Design review of a minibinder against 8-oxo-dGTP diphosphatase

The target was 8-oxo-dGTP diphosphatase from an Anaerolineae bacterium.

Target sequence: MARKVATLVYAARDGRVLMMHRRKQPNLGQWTAPGGKVEIDESPAECAVRELREETGLKAAGRPELRIIVTETSPLPDWQWLMFVYRVAEFTGDLTGCDEGDLAWIDEDQVLSLDIPQADAIFYPHVVADETAPIAMKFEYDSDLKLVDWRIE

Starting binder: MKFSSSERKRILSVFANAILRYAEFQQEKGRSHSYKSNIEFVKELLPAFRALLDLAENGLSAEEIADQLRRFAEERLERERRQ

Predicted starting complex, target first:
């Protein structure tokens, strides 16, 4: 079983972040940032830019800012993730829809009130806060995919 | 809530700092023994954060909310430090 490598990209401007109400697994019915799996010939930063454009229509106008490296593990062979979480503050273009979910601009302080994955609720404040250095976090799940621990590395 | 962008970031930064300080405390204590405490801290902090945001409509400023959240997180950490 191979670990899945993916990105999440938080487009943030004017005190709001772009969130997606998912129509597909994983996290069907929850809110997440746009994102997707890293392709074989691209870097995580390139994936973040590509996924932002593909899922939202927004074109990053600067370098994506790496905020968090997230490892998620479980006893389930198919639930093993390495995620790179980016913030993008400079972008152009207008929102376009995609099949992954419905897009909405959410006030930064209201994201934690949405139905978001439990790990995302823990790491999201570090994505949008005025901190400069990225951090690494590990999240551990049980066989029912309930979060049982996390830590900073 | 009708806070400015900078006020919202200030409140969120207090929340982020509380999580980081608690995680650092657990790492100093050999966190493998207290991994349930990391989850329990977040389970207490998130509802307090949400409750304080609801109080914003009752006249609390962003600074007052940030201060109360900071005090809540610090008191919770101090209580555990004395265990």
């Amino acid at each position: 079983m191979a670990r899945k490598v993916a990105t999440l990209v938080y487009a943030a401007r004017d005190g709001r972040v772009l969130m997606m109400h998912r129509r597909k697994q994983p996290n069907l019915g929850q809110w997440t940032a746009p994102g997707g799996k890293v392709e074989i010939d691209e870097s995580p930063a390139e994936c973040a830019v590509r996924e932002l454009r593909e899922e939202t229509g927004l074109k990053a106008a600067g370098r994506p800012e790496l905020r968090i490296i997230v490892t998620e593990t479980s006893p389930l062979p198919d639930w093993q993730w390495l995620m790179f979480v980016y913030r993008v503050a400079e972008f152009t273009g207008d929102l376009t829809g995609c099949d992954e979910g419905d897009l909405a601009w959410i006030d930064e302080d209201q994201v934690l009130s949405l139905d978001i994955p439990q790990a995302d609720a823990i790491f999201y404040p570090h994505v949008v806060a005025d901190e400069t250095a990225p951090i690494a976090m590990k999240f551990e799940y049980d066989s029912d995919l309930k979060l049982v621990d996390w830590r900073i590395e | 809530m009708k806070f400015s962008s900078s006020e919202r970031k200030r409140i969120l930064s207090v929340f982020a700092n509380a999580i980081l300080r608690y995680a650092e405390f657990q790492q100093e204590k050999g966190r493998s023994h207290s991994y349930k405490s990391n989850i329990e801290f977040v389970k207490e902090l998130l509802p307090a954060f949400r409750a304080l945001l609801d109080l914003a409509e009752n006249g609390l400023s962003a600074e007052e909310i940030a201060d109360q959240l900071r005090r809540f997180a610090e008191e919770r950490l101090e209580r555990e430090r004395r265990q």

All structures and binding outcomes here were computed, and none was measured.

The first mutant combined Y35K and R50K in the binder's second helix. Tyr35 had rested against target Val148 and Asp149, and Arg50 had hydrogen-bonded to the backbone of target Leu112. Predicted affinity increased greatly, and this mutant became the current lead. Lys50 kept the backbone bond, while Lys35 stayed against Asp149 and formed a salt bridge with target Glu140. A positive charge in this acidic patch was the likeliest benefit, though neither edit was tested alone.

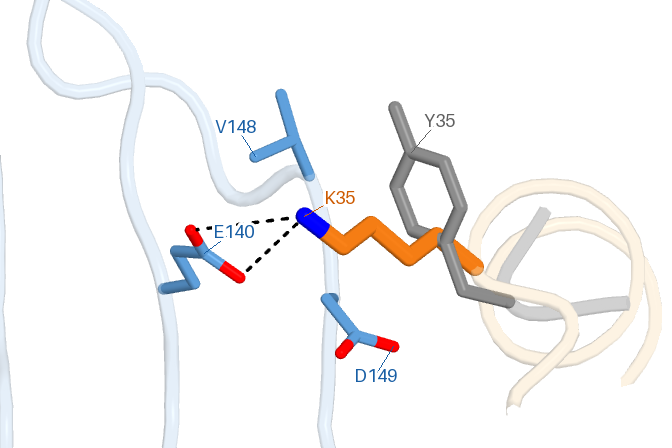
Y35K beside target Glu140, Val148 and Asp149, with the old side chain gray, the new one orange and target residues blue. These views use one predicted model apiece and draw its polar contacts as dashes; the description keeps to bonds found in a majority of the models.

Next came A23S and F49Y. Binder Ala23, in the first helix, had sat against target Trp150 and Ile152, and Phe49, in the second, against Leu112. Predicted affinity increased, and both edits were carried forward. Ser23 preserved alanine's packing, and Tyr49 added a hydrogen bond to the backbone of target Asp109, although binder Lys50 lost its bond to Leu112. Both edits may have worked by adding a hydroxyl without disturbing the fit.

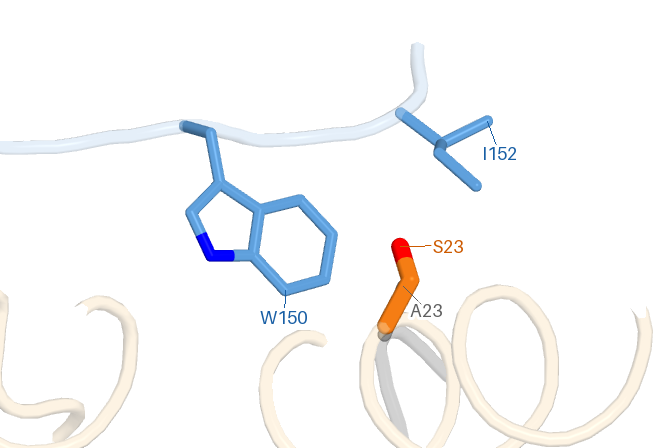
A23S beside target Trp150 and Ile152.

A16G and Y49E altered binder Ala16, which lay against target Pro125 and His126, and the newly installed Tyr49. The result was a large decrease in predicted affinity. Gly16 only grazed Pro125, and Glu49 made little contact with Asp109 or Leu112. Glycine probably left a gap and loosened the helix, while glutamate replaced a packing ring with a negative charge near an acidic residue.

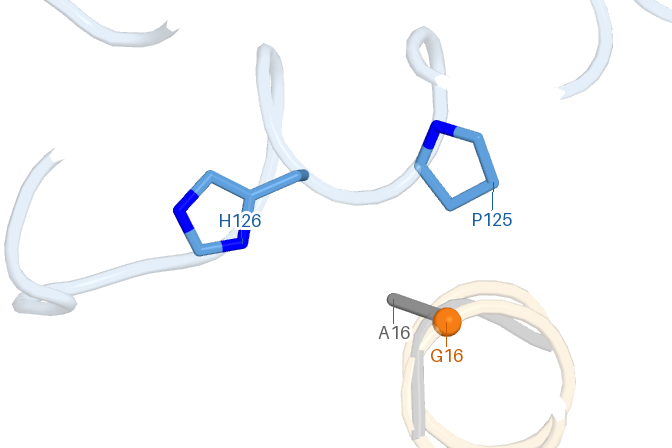
A16G beside target Pro125 and His126.

L12K was paired with K43R. In the first helix, binder Leu12 had packed against target Glu108, Asp109 and Tyr124, while Lys43 in the second only brushed Gln118. Predicted affinity decreased sharply. Arg43 stayed peripheral. Lys12 formed salt bridges with target Glu108 and Asp130, but it left Tyr124 and approached the positive Arg87, and binder Lys9 lost its own bridge to Glu108. The new charge seemed to compete with an existing one while giving up nonpolar packing.

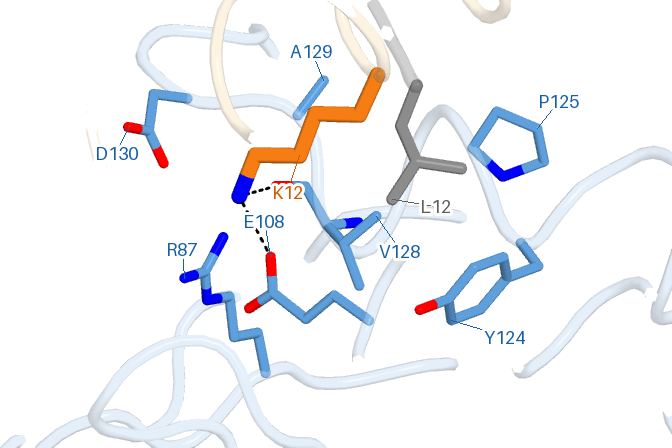
L12K among target Arg87, Glu108, Tyr124, Val128 and Asp130.

V42Y and K50Q both lay in the second helix, where Val42 had fitted against target Ile122 and Trp150 and Lys50 now lightly touched Leu112 and Ser113. This mutant showed a steep decrease in predicted affinity. Tyr42 met Ala121 and Ile122 but not Trp150, and binder Asn38 lost a hydrogen bond to target Asp149. With Gln50 still marginal, the likelier cause was a ring too large for the valine's place.

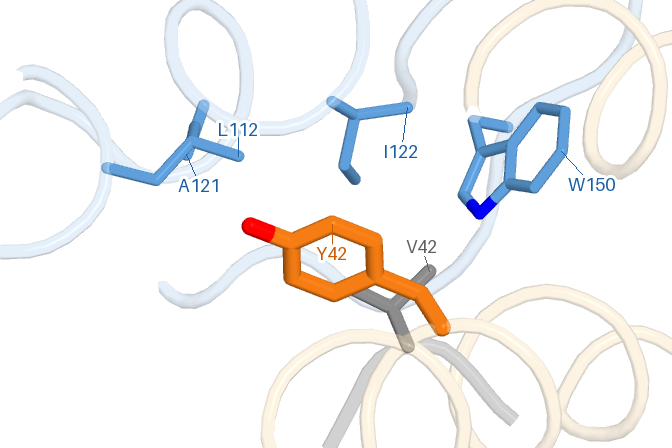
V42Y beside target Ala121, Ile122 and Trp150.

F15S and I19V shrank two side chains on the first helix. Phe15 had covered target Leu112 and Pro125, and Ile19 had contacted Ile122 and Trp150. Predicted affinity decreased. Ser15 no longer reached Leu112, nor Val19 Ile122, suggesting that this hydrophobic surface needed longer side chains to cover it.

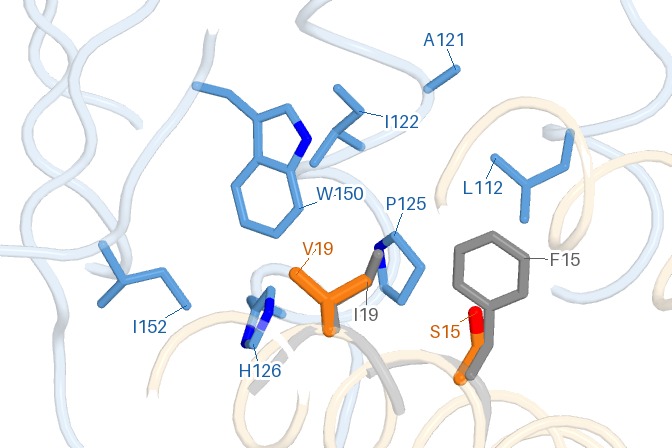
I19V and F15S near target Leu112, Ile122, Pro125 and Trp150.

F15Y revisited the same ring, together with L46M in the second helix, where Leu46 had also touched target Leu112. Predicted affinity was essentially unchanged, and the current lead stayed. Tyr15 retained the phenylalanine's contacts, and Met46 shifted to target Ala121. Similar size and character probably made both tolerable.

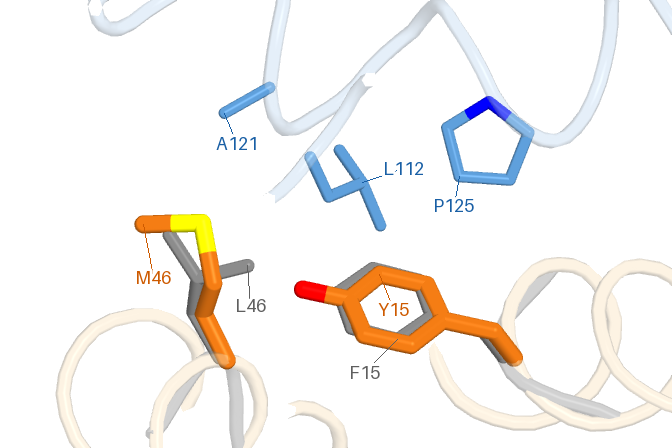
F15Y and L46M near target Leu112, Ala121 and Pro125.

F15W enlarged the ring over Leu112 and Pro125, while K35G removed the binder lysine paired with target Glu140. A large decrease in predicted affinity followed. Trp15 kept its packing and added a hydrogen bond to the backbone of target Ala121, but Gly35 had no salt bridge and hardly met Asp149. That loss fitted the first mutant's result, although strain from tryptophan could not be excluded.

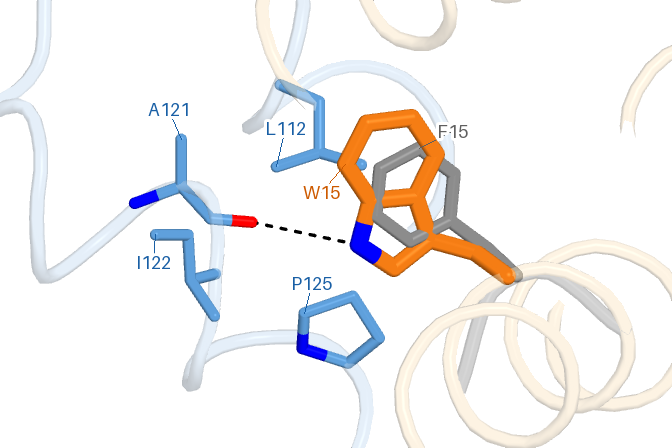
F15W near target Leu112, Ala121 and Pro125.

K9Q came with F41V. Binder Lys9 had formed a salt bridge with target Glu108, bonded to the backbone of Val128 and touched Asp130, whereas Phe41 in the second helix only skimmed Trp150. Predicted affinity decreased greatly, and the binder could not be placed reliably on the target. Losing the charge may have mattered, or Phe41 may have supported the binder's own fold.

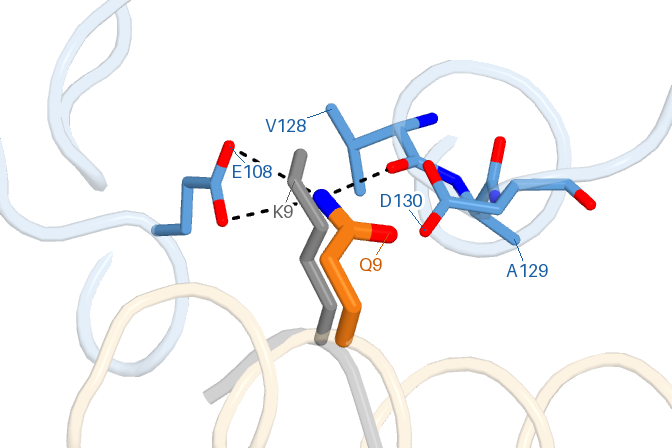
K9Q near target Glu108, Val128 and Asp130.

M1R and N38R changed the binder's first residue, which touched target Asp107, and Asn38 in the second helix, which hydrogen-bonded to Asp149 and the Trp150 backbone. Predicted affinity held about level, and neither edit was kept. Arg1 found no stable partner. Arg38 retained the Trp150 bonds and formed a salt bridge with Asp149, a gain perhaps offset by the nearby target Arg151.

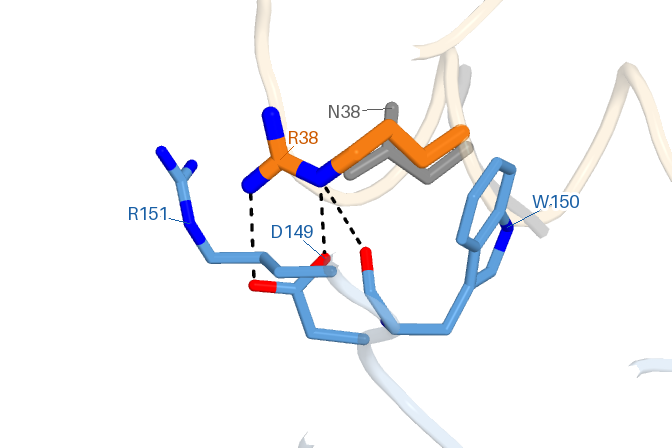
N38R beside target Asp149, Trp150 and Arg151.

L12Y and F41G returned to the binder leucine against target Glu108, Asp109 and Tyr124, and to the phenylalanine at the edge of Trp150. Here predicted affinity decreased steeply, and no dependable binding pose emerged. Tyrosine may have crowded the site. However, both mutants that trimmed Phe41 lacked a reliable pose, which hinted at a structural role for that ring.

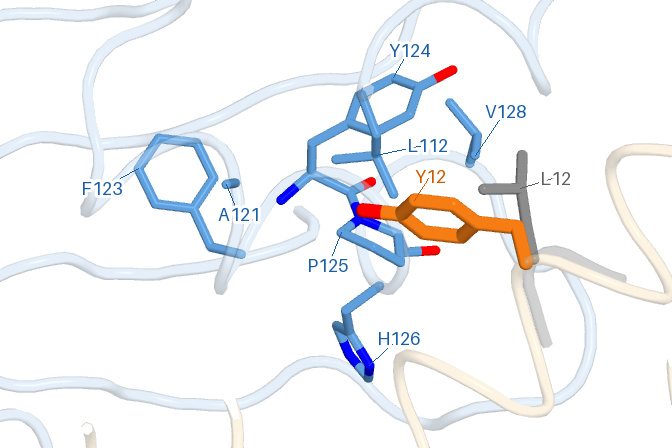
L12Y, with the mutant overlaid on the earlier design's pose, near target Tyr124, Pro125 and Val128.

L20I altered a first-helix contact with target Ile152, and Y49F removed the binder hydroxyl bonded to the Asp109 backbone. There was no clear change in predicted affinity, so the current lead stood. Ile20 still met Ile152, and Phe49 still met Leu112. The ring at position 49 therefore seemed more important than its hydrogen bond.

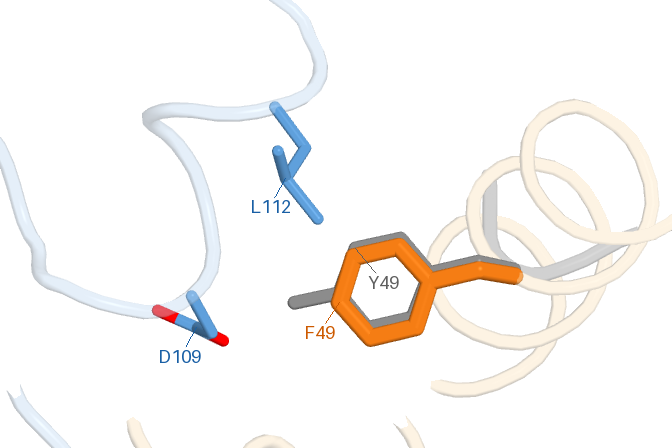
Y49F beside target Asp109 and Leu112.

I19F and L20G replaced adjacent binder residues, Ile19 against target Ile122 and Trp150, and Leu20 against Ile152. Predicted affinity decreased by a wide margin. Phe19 additionally reached Pro125, but Gly20 nearly lost Ile152, and binder Ser23 came away from Trp150. A bulky ring beside a glycine gap may have upset how the helix sat.

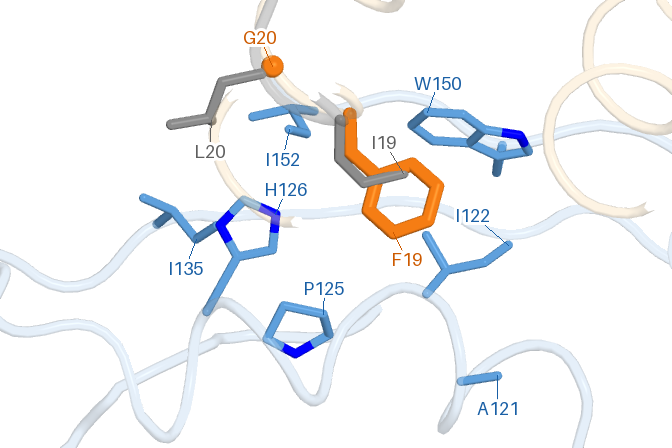
I19F and L20G near target Ile122, Pro125, Trp150 and Ile152.

Y22M and L53M put methionine in each helix, where Tyr22 had leaned on target Trp150 and Leu53 on Asp109. Predicted affinity stayed about the same, and neither edit was adopted. Each methionine kept its predecessor's contact, probably because a long, flexible side chain could cover similar ground.

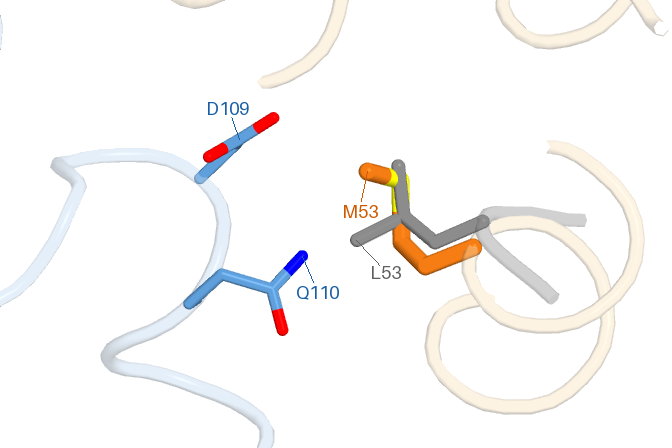
L53M beside target Asp109 and Gln110.

Y22I changed the same Trp150 contact, alongside H33E in the binder's connecting loop, where His33 had grazed target Asp149 and Arg151. Predicted affinity decreased. Ile22 still touched Trp150, and Glu33 had no lasting contact, so the contacts offered little explanation. Branching at position 22 or a negative charge near Asp149 might have been responsible.

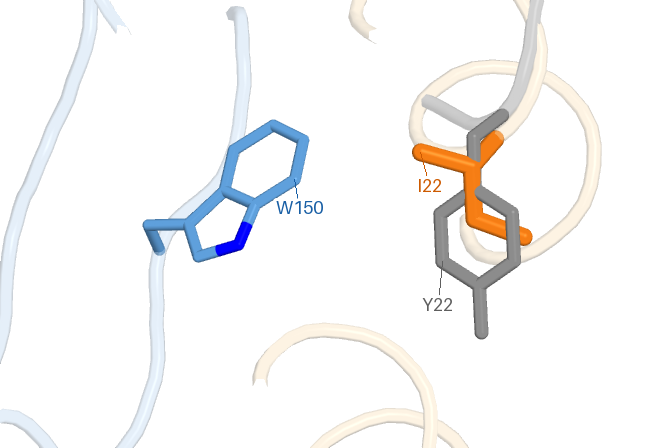
Y22I beside target Trp150.

V14G and I19L both lay in the first helix. Val14 had made no consistent target contact, and Ile19 had packed on target Ile122 and Trp150. Predicted affinity increased, making this the current lead. Gly14 stayed off the target, and Leu19 kept the same partners. Elsewhere, binder Gln27 gained contact with target Arg151 and Asn38 another hydrogen bond to Trp150, while a few packing contacts disappeared. Leucine's shape may have seated the helix better, but the two edits were not separated.

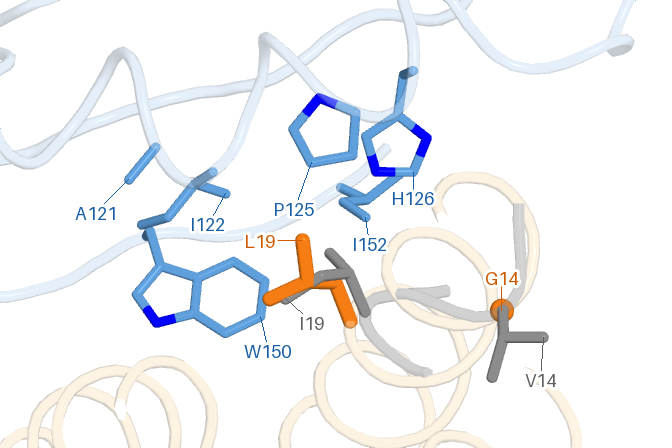
I19L and V14G, with target Ile122, Pro125, Trp150 and Ile152.

That last mutant was the best overall. It carried V14G, I19L, A23S, Y35K, F49Y and R50K, with a confidently modelled interface and a large increase in predicted affinity over the start.

Final binder: MKFSSSERKRILSGFANALLRYSEFQQEKGRSHSKKSNIEFVKELLPAYKALLDLAENGLSAEEIADQLRRFAEERLERERRQ

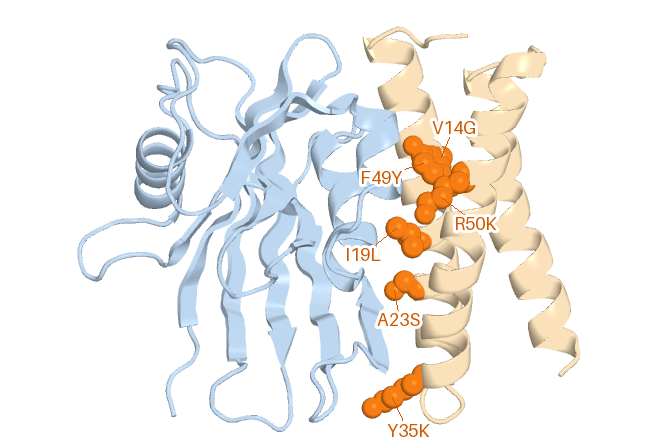
The final complex, with the target pale blue, the binder pale orange and side chains that differ from the start as orange spheres.

The predictions favored a well-fitted nonpolar center over target Leu112, Ile122, Pro125, Trp150 and Ile152. On the binder, that meant phenylalanine or tyrosine at 15 and 49, leucine at 12 and 19, leucine or isoleucine at 20, and small side chains such as Ala16, Ser23 and Val42. Methionine was tolerated at 22, 46 and 53. Around this center, the favored designs set positive binder residues against target acids: Lys35 with Glu140, Lys9 with Glu108, and Arg8, which was never varied, with Asp107 and Asp109. Binder Asn38 anchored the strand at target Asp149 and Trp150 through hydrogen bonds.

The predictions disfavored glycine at the contacting positions 16, 20 and 35, charge at 12 or 49, large rings at 12, 19 or 42, shrinking 15 and 19 together, and trimming Phe41. Because every mutant carried two edits, these single-position preferences remained inferences, but an added salt bridge or hydrogen bond did not rescue mutants that gave up good contacts elsewhere.